Redesigning a nanobody against a Zobellia arsenate reductase family protein

The target is an arsenate reductase family protein from Zobellia, possibly a single domain of it: MPELATSEYEIILYYNPSRASAEKTLAYAIGEGLPVRDVDILKNIFTGTQLEELAERLSVTLEGLVNKEHPDFPSQFNDANLSDNDWIKLLRKSPKYIKEPIAIRGHKSIFVETPSDLSRL

The starting binder is a nanobody, numbered sequentially like the target: QVQLQESGGGLVQAGGSLRLSCAASGSLSRFFLVGWYRQAPGKEREQVAGITKSGFEIYADSVKGRFTISRDNDTVYLQMNSLKPEDTAVYYCAAFDHPGGGRIRVIRYWGQGTQVTVSS

The predicted pose of the binder on its target:
């Protein structure tokens, strides 16, 4: 909790601002009048503890936080048996590989698959 | 400060078309999102359509395929085709400034509204 930004009222949106999905999600939130606070994940690097908390909140492994579909993602890691610490090092060095957007409100945490998912928070 | 002025409203028969325009006192290109809202008597204001800085278009499900949003440097348009009596409302132009960077206040600018009435 103290490691990740959270709010009972505002939706905290972790996103990569260069991705079209991020723009669509933020535009939906603004257009609907949802209270949103955006966090650029390329400028605000998650700590290892924050990544562990994030994985727990989203009910995935550390590997489950990795966007392996990213065009620059090294193919040698697709089937790799990396440790949790190795995945943390990768995501801290290359935050562009983090699955995003991620939205958090109070105790609810989701990967945003479509912008309207924000309405479930 | 930006001022928004709507035009193009009026009375039209069901199945007809209208084109709404919203002129801004400055450039609209700086706004993260510009668009159209509507409010029918006794109902809450709802988003009809929006267009982002990069040109991504958003539509309410009730108007998809019938309405088209577009913009120039200082004007945003809403082409409304196949109008239904349910589209009767005051239509508002809106612009949203979002400076970003983790401290967010969405600054909202609203027009005065233009009446659209669709008779059956």
């Amino acid at each position: 909790m103290p490691e990740l930004a959270t709010s009972e009222y505002e939706i905290i949106l972790y996103y990569n601002p260069s991705r079209a999905s991020a723009e669509k999600t933020l535009a939906y939130a603004i257009g609907e009048g949802l209270p949103v606070r955006d966090v650029d994940i390329l400028k605000n690097i998650f700590t290892g503890t924050q990544l562990e908390e994030l994985a727990e909140r989203l009910s995935v492994t550390l590997e489950g936080l990795v966007n392996k579909e990213h065009p620059d993602f090294p193919s040698q890691f697709n089937d790799a048996n990396l440790s949790d610490n190795d995945w943390i090092k990768l995501l801290r060095k290359s935050p562009k590989y983090i699955k995003e957007p991620i939205a958090i409100r109070g105790h609810k945490s989701i990967f945003v698959e479509t912008p309207s998912d924000l309405s479930r928070l | 400060q930006v001022q928004l002025q709507e035009s193009g409203g009026g009375l039209v028969q069901a199945g007809g078309s209208l084109r709404l325009s919203c002129a801004a006192s400055g450039s609209l290109s700086r706004f993260f999102l510009v668009g159209w809202y509507r409010q029918a008597p006794g109902k809450e204001r709802e988003q009809v359509a929006g267009i982002t800085k990069s040109g991504f278009e958003i539509y309410a499900d009730s108007v998809k395929g019938r309405f088209t949003i577009s913009r120039d440097n200082d004007t945003v348009y809403l082409q409304m085709n196949s109008l239904k009596p349910e589209d009767t409302a005051v239509y508002y132009c809106a612009a949203f400034d979002h400076p970003g960077g983790g401290r967010i206040r969405v600054i909202r600018y609203w027009g005065q509204g233009t009446q659209v009435t669709v008779s059956s």

Every structure and binding effect described here is predicted by computation, not measured.

The first trial, S54Y in the binder's CDR2, brings a large predicted loss. Ser54 hydrogen bonds to Glu23 on a target helix, whereas the tyrosine variant has no reliable bound pose. A bulky ring probably cannot place its hydroxyl where serine does. The starting design remains the parent sequence, the best so far and the basis for the next trial.

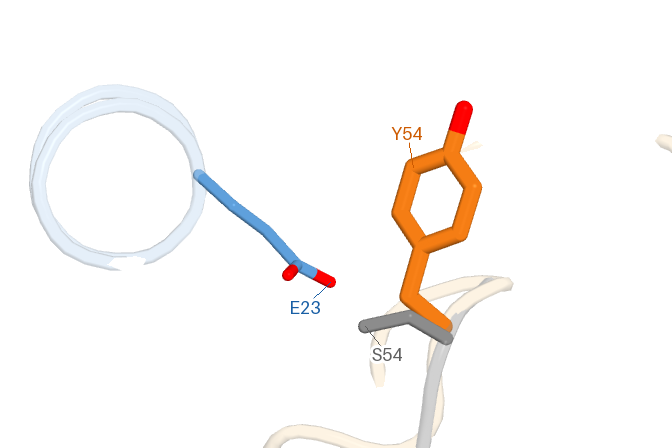
S54Y beside target Glu23, with the old side chain in gray, the new one in orange and the target in blue. Throughout, dashed lines are the polar contacts of just the one model drawn; the discussion ignores those that don't recur across predictions.

F32W in CDR1, paired with G101F in CDR3, ranks lower. In the parent, Phe32 rests against the helix at Glu23, Leu26, Ala27 and Ile30, while Gly101 makes no lasting contact. The variant cannot be placed with confidence, and either added bulk at the helix or lost loop flexibility could be responsible.

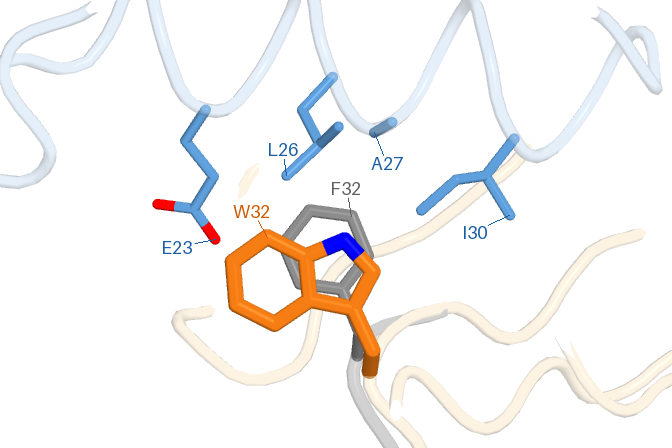
F32W with target Glu23, Leu26, Ala27 and Ile30.

Combining G101Y and V106L in CDR3 is computed to be strongly unfavorable. Val106 lies against the target's Ile30, and leucine keeps its hydrophobic character but changes its reach and branching. With no dependable pose, and glycine again replaced by a ring, the cause stays open.

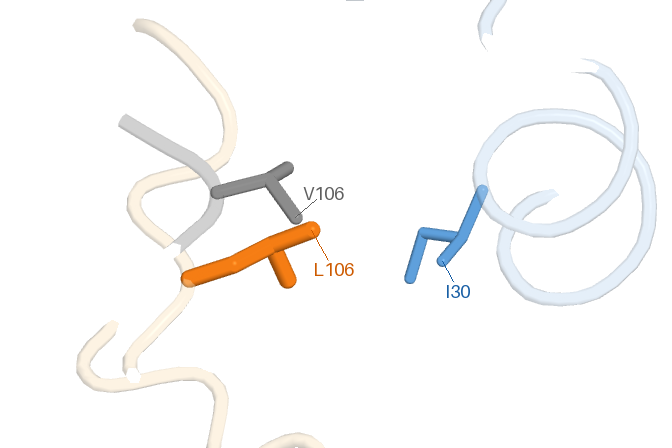
V106L with target Ile30.

For F32Y with F56M, the predicted effect is negative. The first adds a hydroxyl near a largely nonpolar stretch of helix, and the second removes a CDR2 ring that leans on the target's Lys24. The modelled complex is too uncertain to separate their effects.

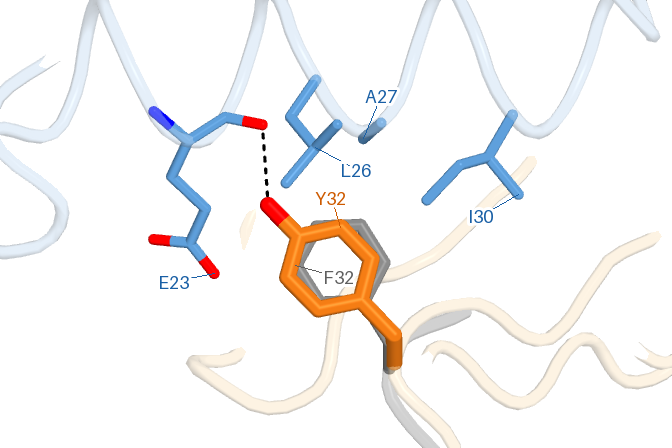
F32Y with target Glu23, Leu26, Ala27 and Ile30.

F96Y and I104R, both in CDR3, rank far lower. Phe96 normally touches Ile30, and Ile104 lies along the target strand at Val36, Arg37 and Asp38. A new positive charge might sit badly beside Arg37, but no convincing pose emerges to support that.

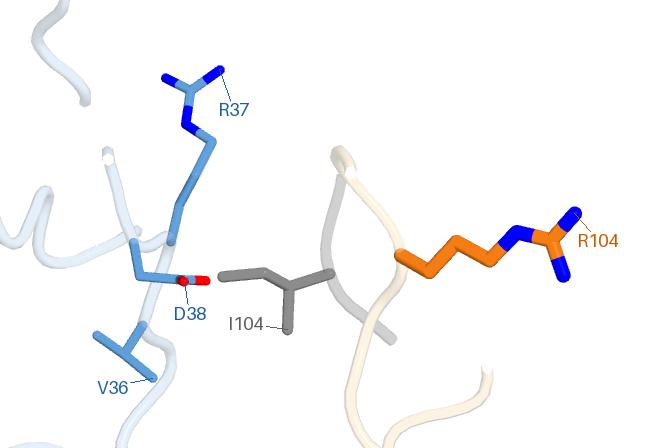
I104R, with the variant laid onto the earlier design's pose, beside target Val36, Arg37 and Asp38.

F32V leaves the ranking about the same. Valine keeps only Ile30 from the ring's contacts, and the binder's Leu33, Gln47 and Ile104 also lose some packing. In apparent compensation, the backbone of its Lys53 and Ser54 gains hydrogen bonds to Glu23. A ring seems dispensable here, though the parent keeps Phe32.

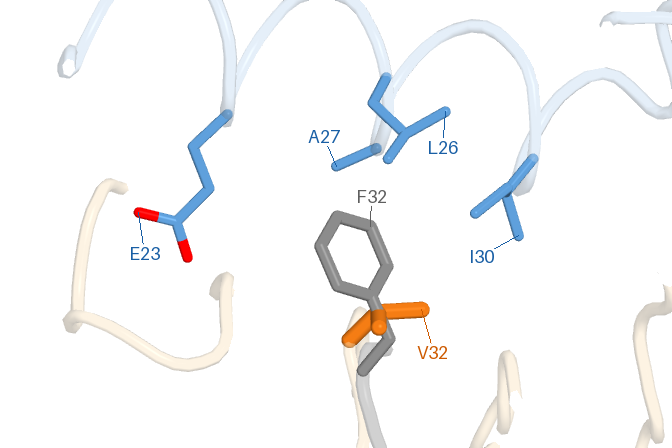
F32V with target Glu23, Leu26, Ala27 and Ile30.

Next door in CDR1, L33I is a predicted loss. Leu33 touches the target's Ile30, but its isomer yields no trustworthy pose. Branching closer to the backbone may disturb the loop, which suggests that shape matters here as well as hydrophobicity.

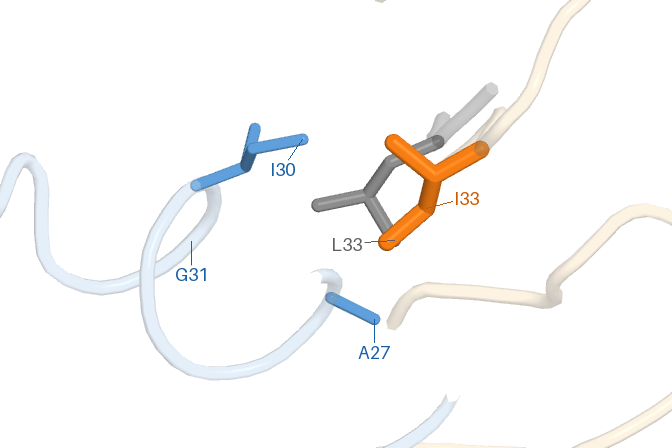
L33I with target Ala27, Ile30 and Gly31.

S54N together with H98Y ranks higher. Asn54 preserves the hydrogen bond to Glu23 and adds packing against it. In CDR3, Tyr98 retains histidine's contact with Ile30 and hydrogen bond to Asp38, while also packing against Leu26 and Asp38. Tyrosine plausibly suits a spot with both nonpolar and acidic neighbors, though the credit cannot be divided. Elsewhere Phe96 reaches the target's Gly31, and Leu33, Gln47 and Ile104 give up some packing. Both substitutions enter the parent sequence.

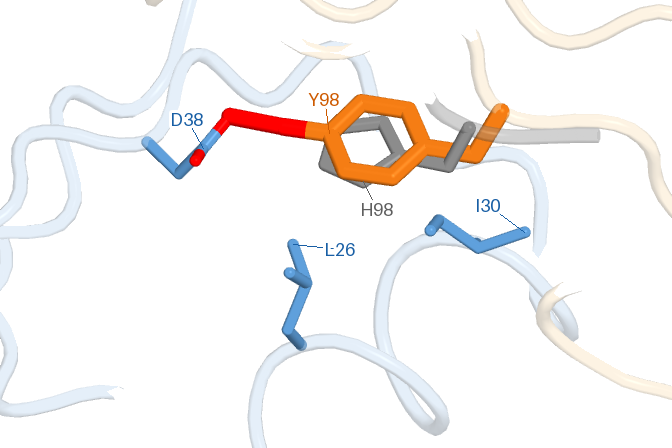
H98Y with target Leu26, Ile30 and Asp38.

The CDR3 pair F96Y and R108T is computed to be unfavorable. Tyr96 holds Ile30 but loses Gly31, and Thr108 drops arginine's faint contact with the target's Ile30 and Gly33. The binder's Leu33 and Gln47 regain contacts, while Phe56 slips off Ala20 and Glu23. Both variants containing Tyr96 have fared worse, hinting that its hydroxyl is unwelcome, but neither tests it alone.

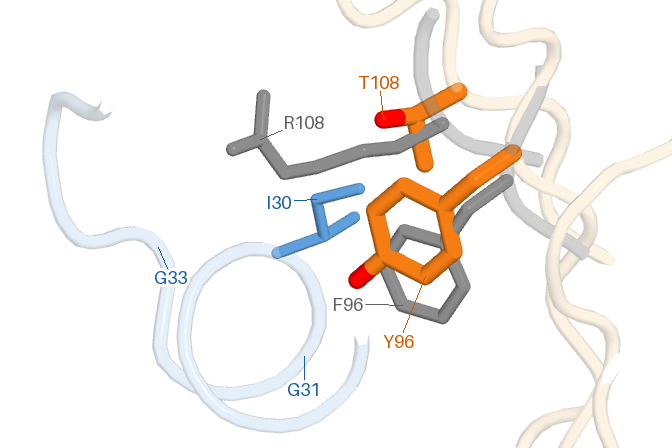
F96Y and R108T with target Ile30, Gly31 and Gly33.

R108W on its own also ranks lower. Despite its size, tryptophan only grazes Ile30, and the target's Gly31 trades its contact with Phe96 for one with framework residue Gln47. The ring seems to find little useful surface at this edge.

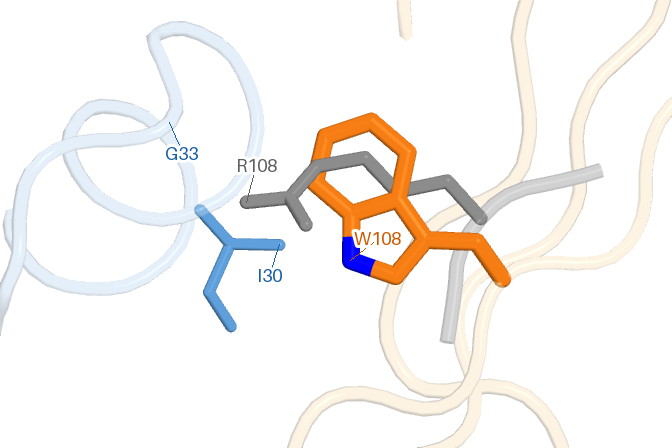
R108W with target Ile30 and Gly33.

L33V with the reversion Y98H gives a predicted loss. Val33 touches Ala27, as leucine does in the current parent, but His98 only brushes Ile30 and Asp38, without the hydrogen bond or the Leu26 contact. Phe96 also leaves Gly31, and Ile104 leaves Arg37. This points toward the value of Tyr98, although valine may share the blame.

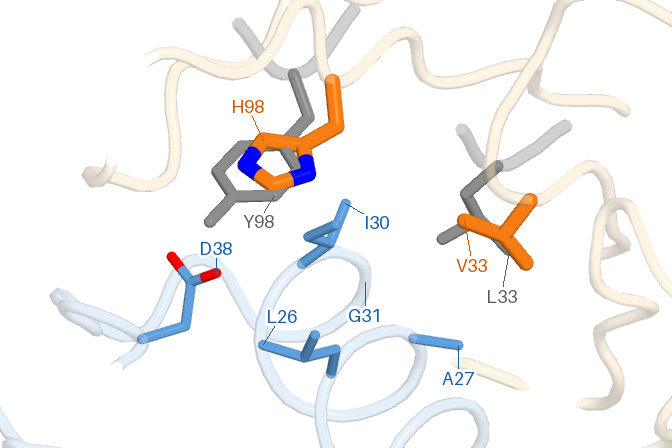
Y98H and L33V with target Leu26, Ala27, Ile30, Gly31 and Asp38.

G102E in CDR3 is computed to be roughly neutral. Glycine only skims the target's Arg37 and Asp38, and glutamate forms no stable contact, so no salt bridge to Arg37 appears. Ile104 comes away from Val36 and Arg37 at little apparent cost. The parent is unchanged.

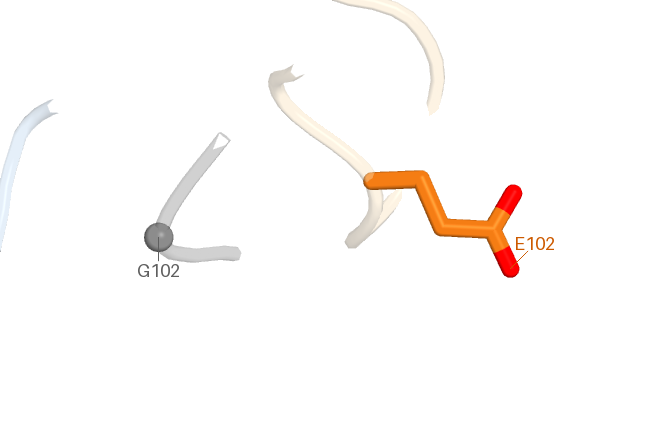
G102E, with the old binder laid onto the new pose and no target residue close enough to draw.

L33W plus N54Y ranks much lower. Large rings replace the leucine against Ala27 and the asparagine bonded to Glu23, and the pose becomes unreliable. Tyr54 already brought a large predicted loss alone, so this says little about Trp33.

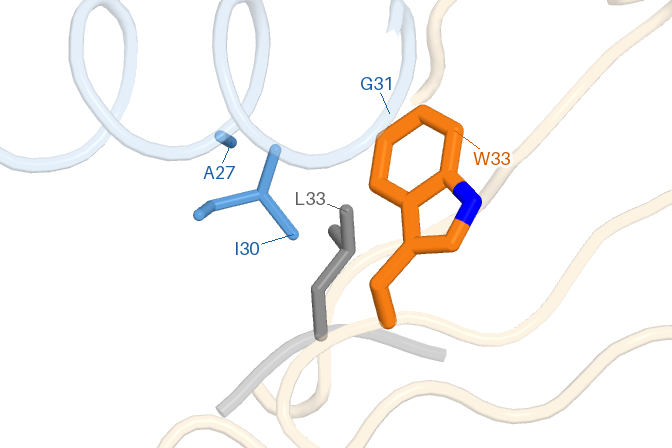
L33W with target Ala27, Ile30 and Gly31.

With R103P in CDR3, the predicted effect is positive. Arginine makes only glancing contact with Arg37 and Asp38, whereas proline settles against the target loop residues Glu10 and Pro35. The backbone of Gly101 now hydrogen bonds to Arg37 and Asp38, while Ile104 lets go of Val36 and Arg37. Proline restricts the backbone and may hold CDR3 in a shape that suits the strand. Pro103 joins the parent sequence.

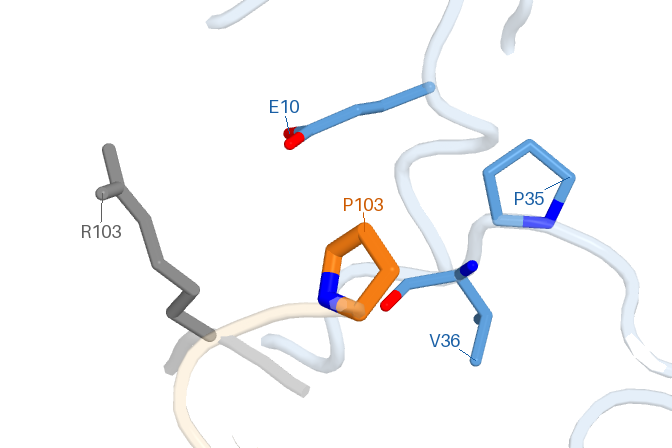
R103P, with the old binder laid onto the new pose, beside target Glu10, Pro35 and Val36.

N54S and I58L, both in CDR2, rank lower. Serine keeps a hydrogen bond to Glu23 but lacks the packing and backbone bond that Asn54 makes in this parent. Leu58 retains Ala27 and loses Lys24. Further away, Pro103 shifts from Glu10 and Pro35 to Arg37, and Gly101 loses its bond to Arg37. Either substitution could be loosening the fit to the helix.

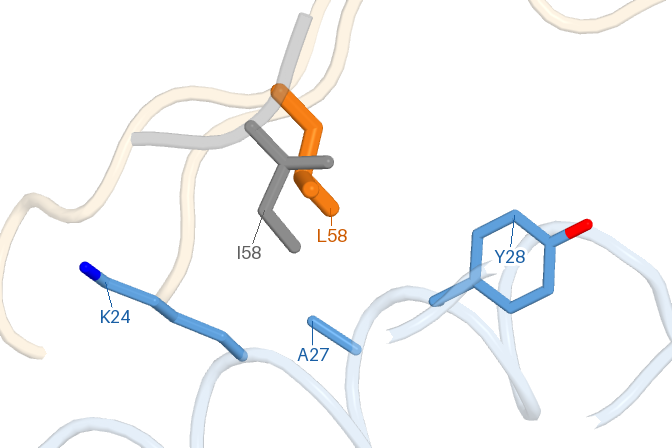
I58L with target Lys24, Ala27 and Tyr28.

F56N is a predicted gain. Phenylalanine lies against Ala20, Glu23 and Lys24, and asparagine keeps Ala20 and Lys24 while hydrogen bonding to Glu23. An amide probably suits this charged part of the helix better than a nonpolar ring, even though Glu23 loses its packing with Phe32 and its bond to the Asn54 backbone. Asn56 is carried forward.

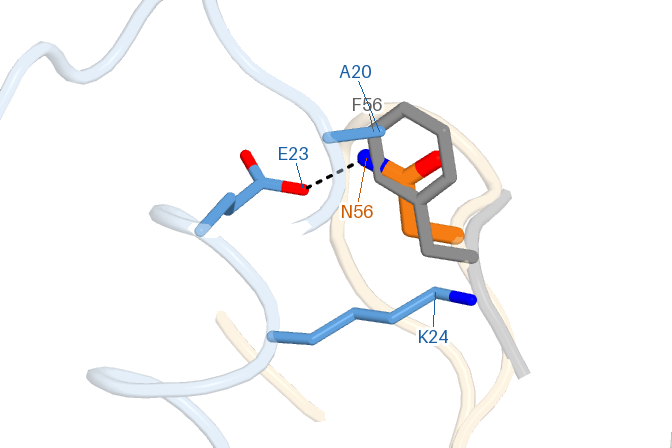
F56N with target Ala20, Glu23 and Lys24.

R30G in CDR1, combined with N56L, is computed to be unfavorable. The binder's residue 30 has no persistent target contact in either form. Leu56 touches Ala20, Glu23 and Lys24, but its side chain cannot hydrogen bond. That fits a preference for a polar group here, although glycine could also be loosening CDR1.

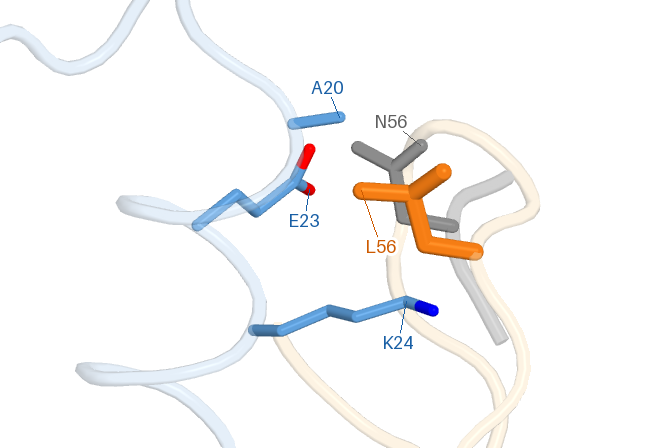
N56L with target Ala20, Glu23 and Lys24.

The best design overall carries S54N, F56N, H98Y and R103P, and ranks far above the start, with a confidently predicted interface: QVQLQESGGGLVQAGGSLRLSCAASGSLSRFFLVGWYRQAPGKEREQVAGITKNGNEIYADSVKGRFTISRDNDTVYLQMNSLKPEDTAVYYCAAFDYPGGGPIRVIRYWGQGTQVTVSS

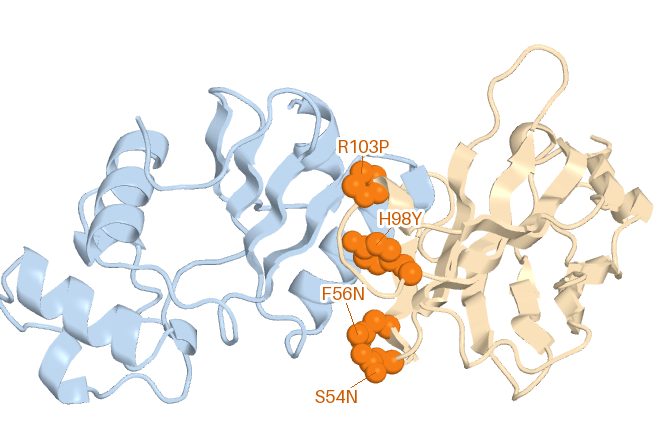
The whole final complex, with the target in pale blue, the binder in pale orange and the side chains that differ from the start as orange spheres.

The predictions favor a binder that matches the changing chemistry along the target's helix. Around Glu23 they favor compact hydrogen-bonding side chains, here Thr52, Asn54 and Asn56, with Ile58 alongside against Lys24 and Ala27. Around Leu26, Ala27 and Ile30 they favor hydrophobic cover from Phe32, Leu33, Phe96 and Val106, although valine is tolerated at 32. The binder's framework Tyr37 hydrogen bonds to the backbone of Gly31, a contact no trial varies.

Beyond the helix, the favored CDR3 uses Tyr98 to link the nonpolar patch to Asp38, the Gly101 backbone to bond with the target's Arg37 and Asp38, and Pro103 to meet Glu10 and Pro35. The clearest things to avoid in the binder, by these predictions, are tyrosine at 54, isoleucine at 33 and tryptophan at 108. Larger rings at 32 or 96, rings at 101 and a nonpolar residue at 56 also look unfavorable, though much of that evidence comes from paired substitutions.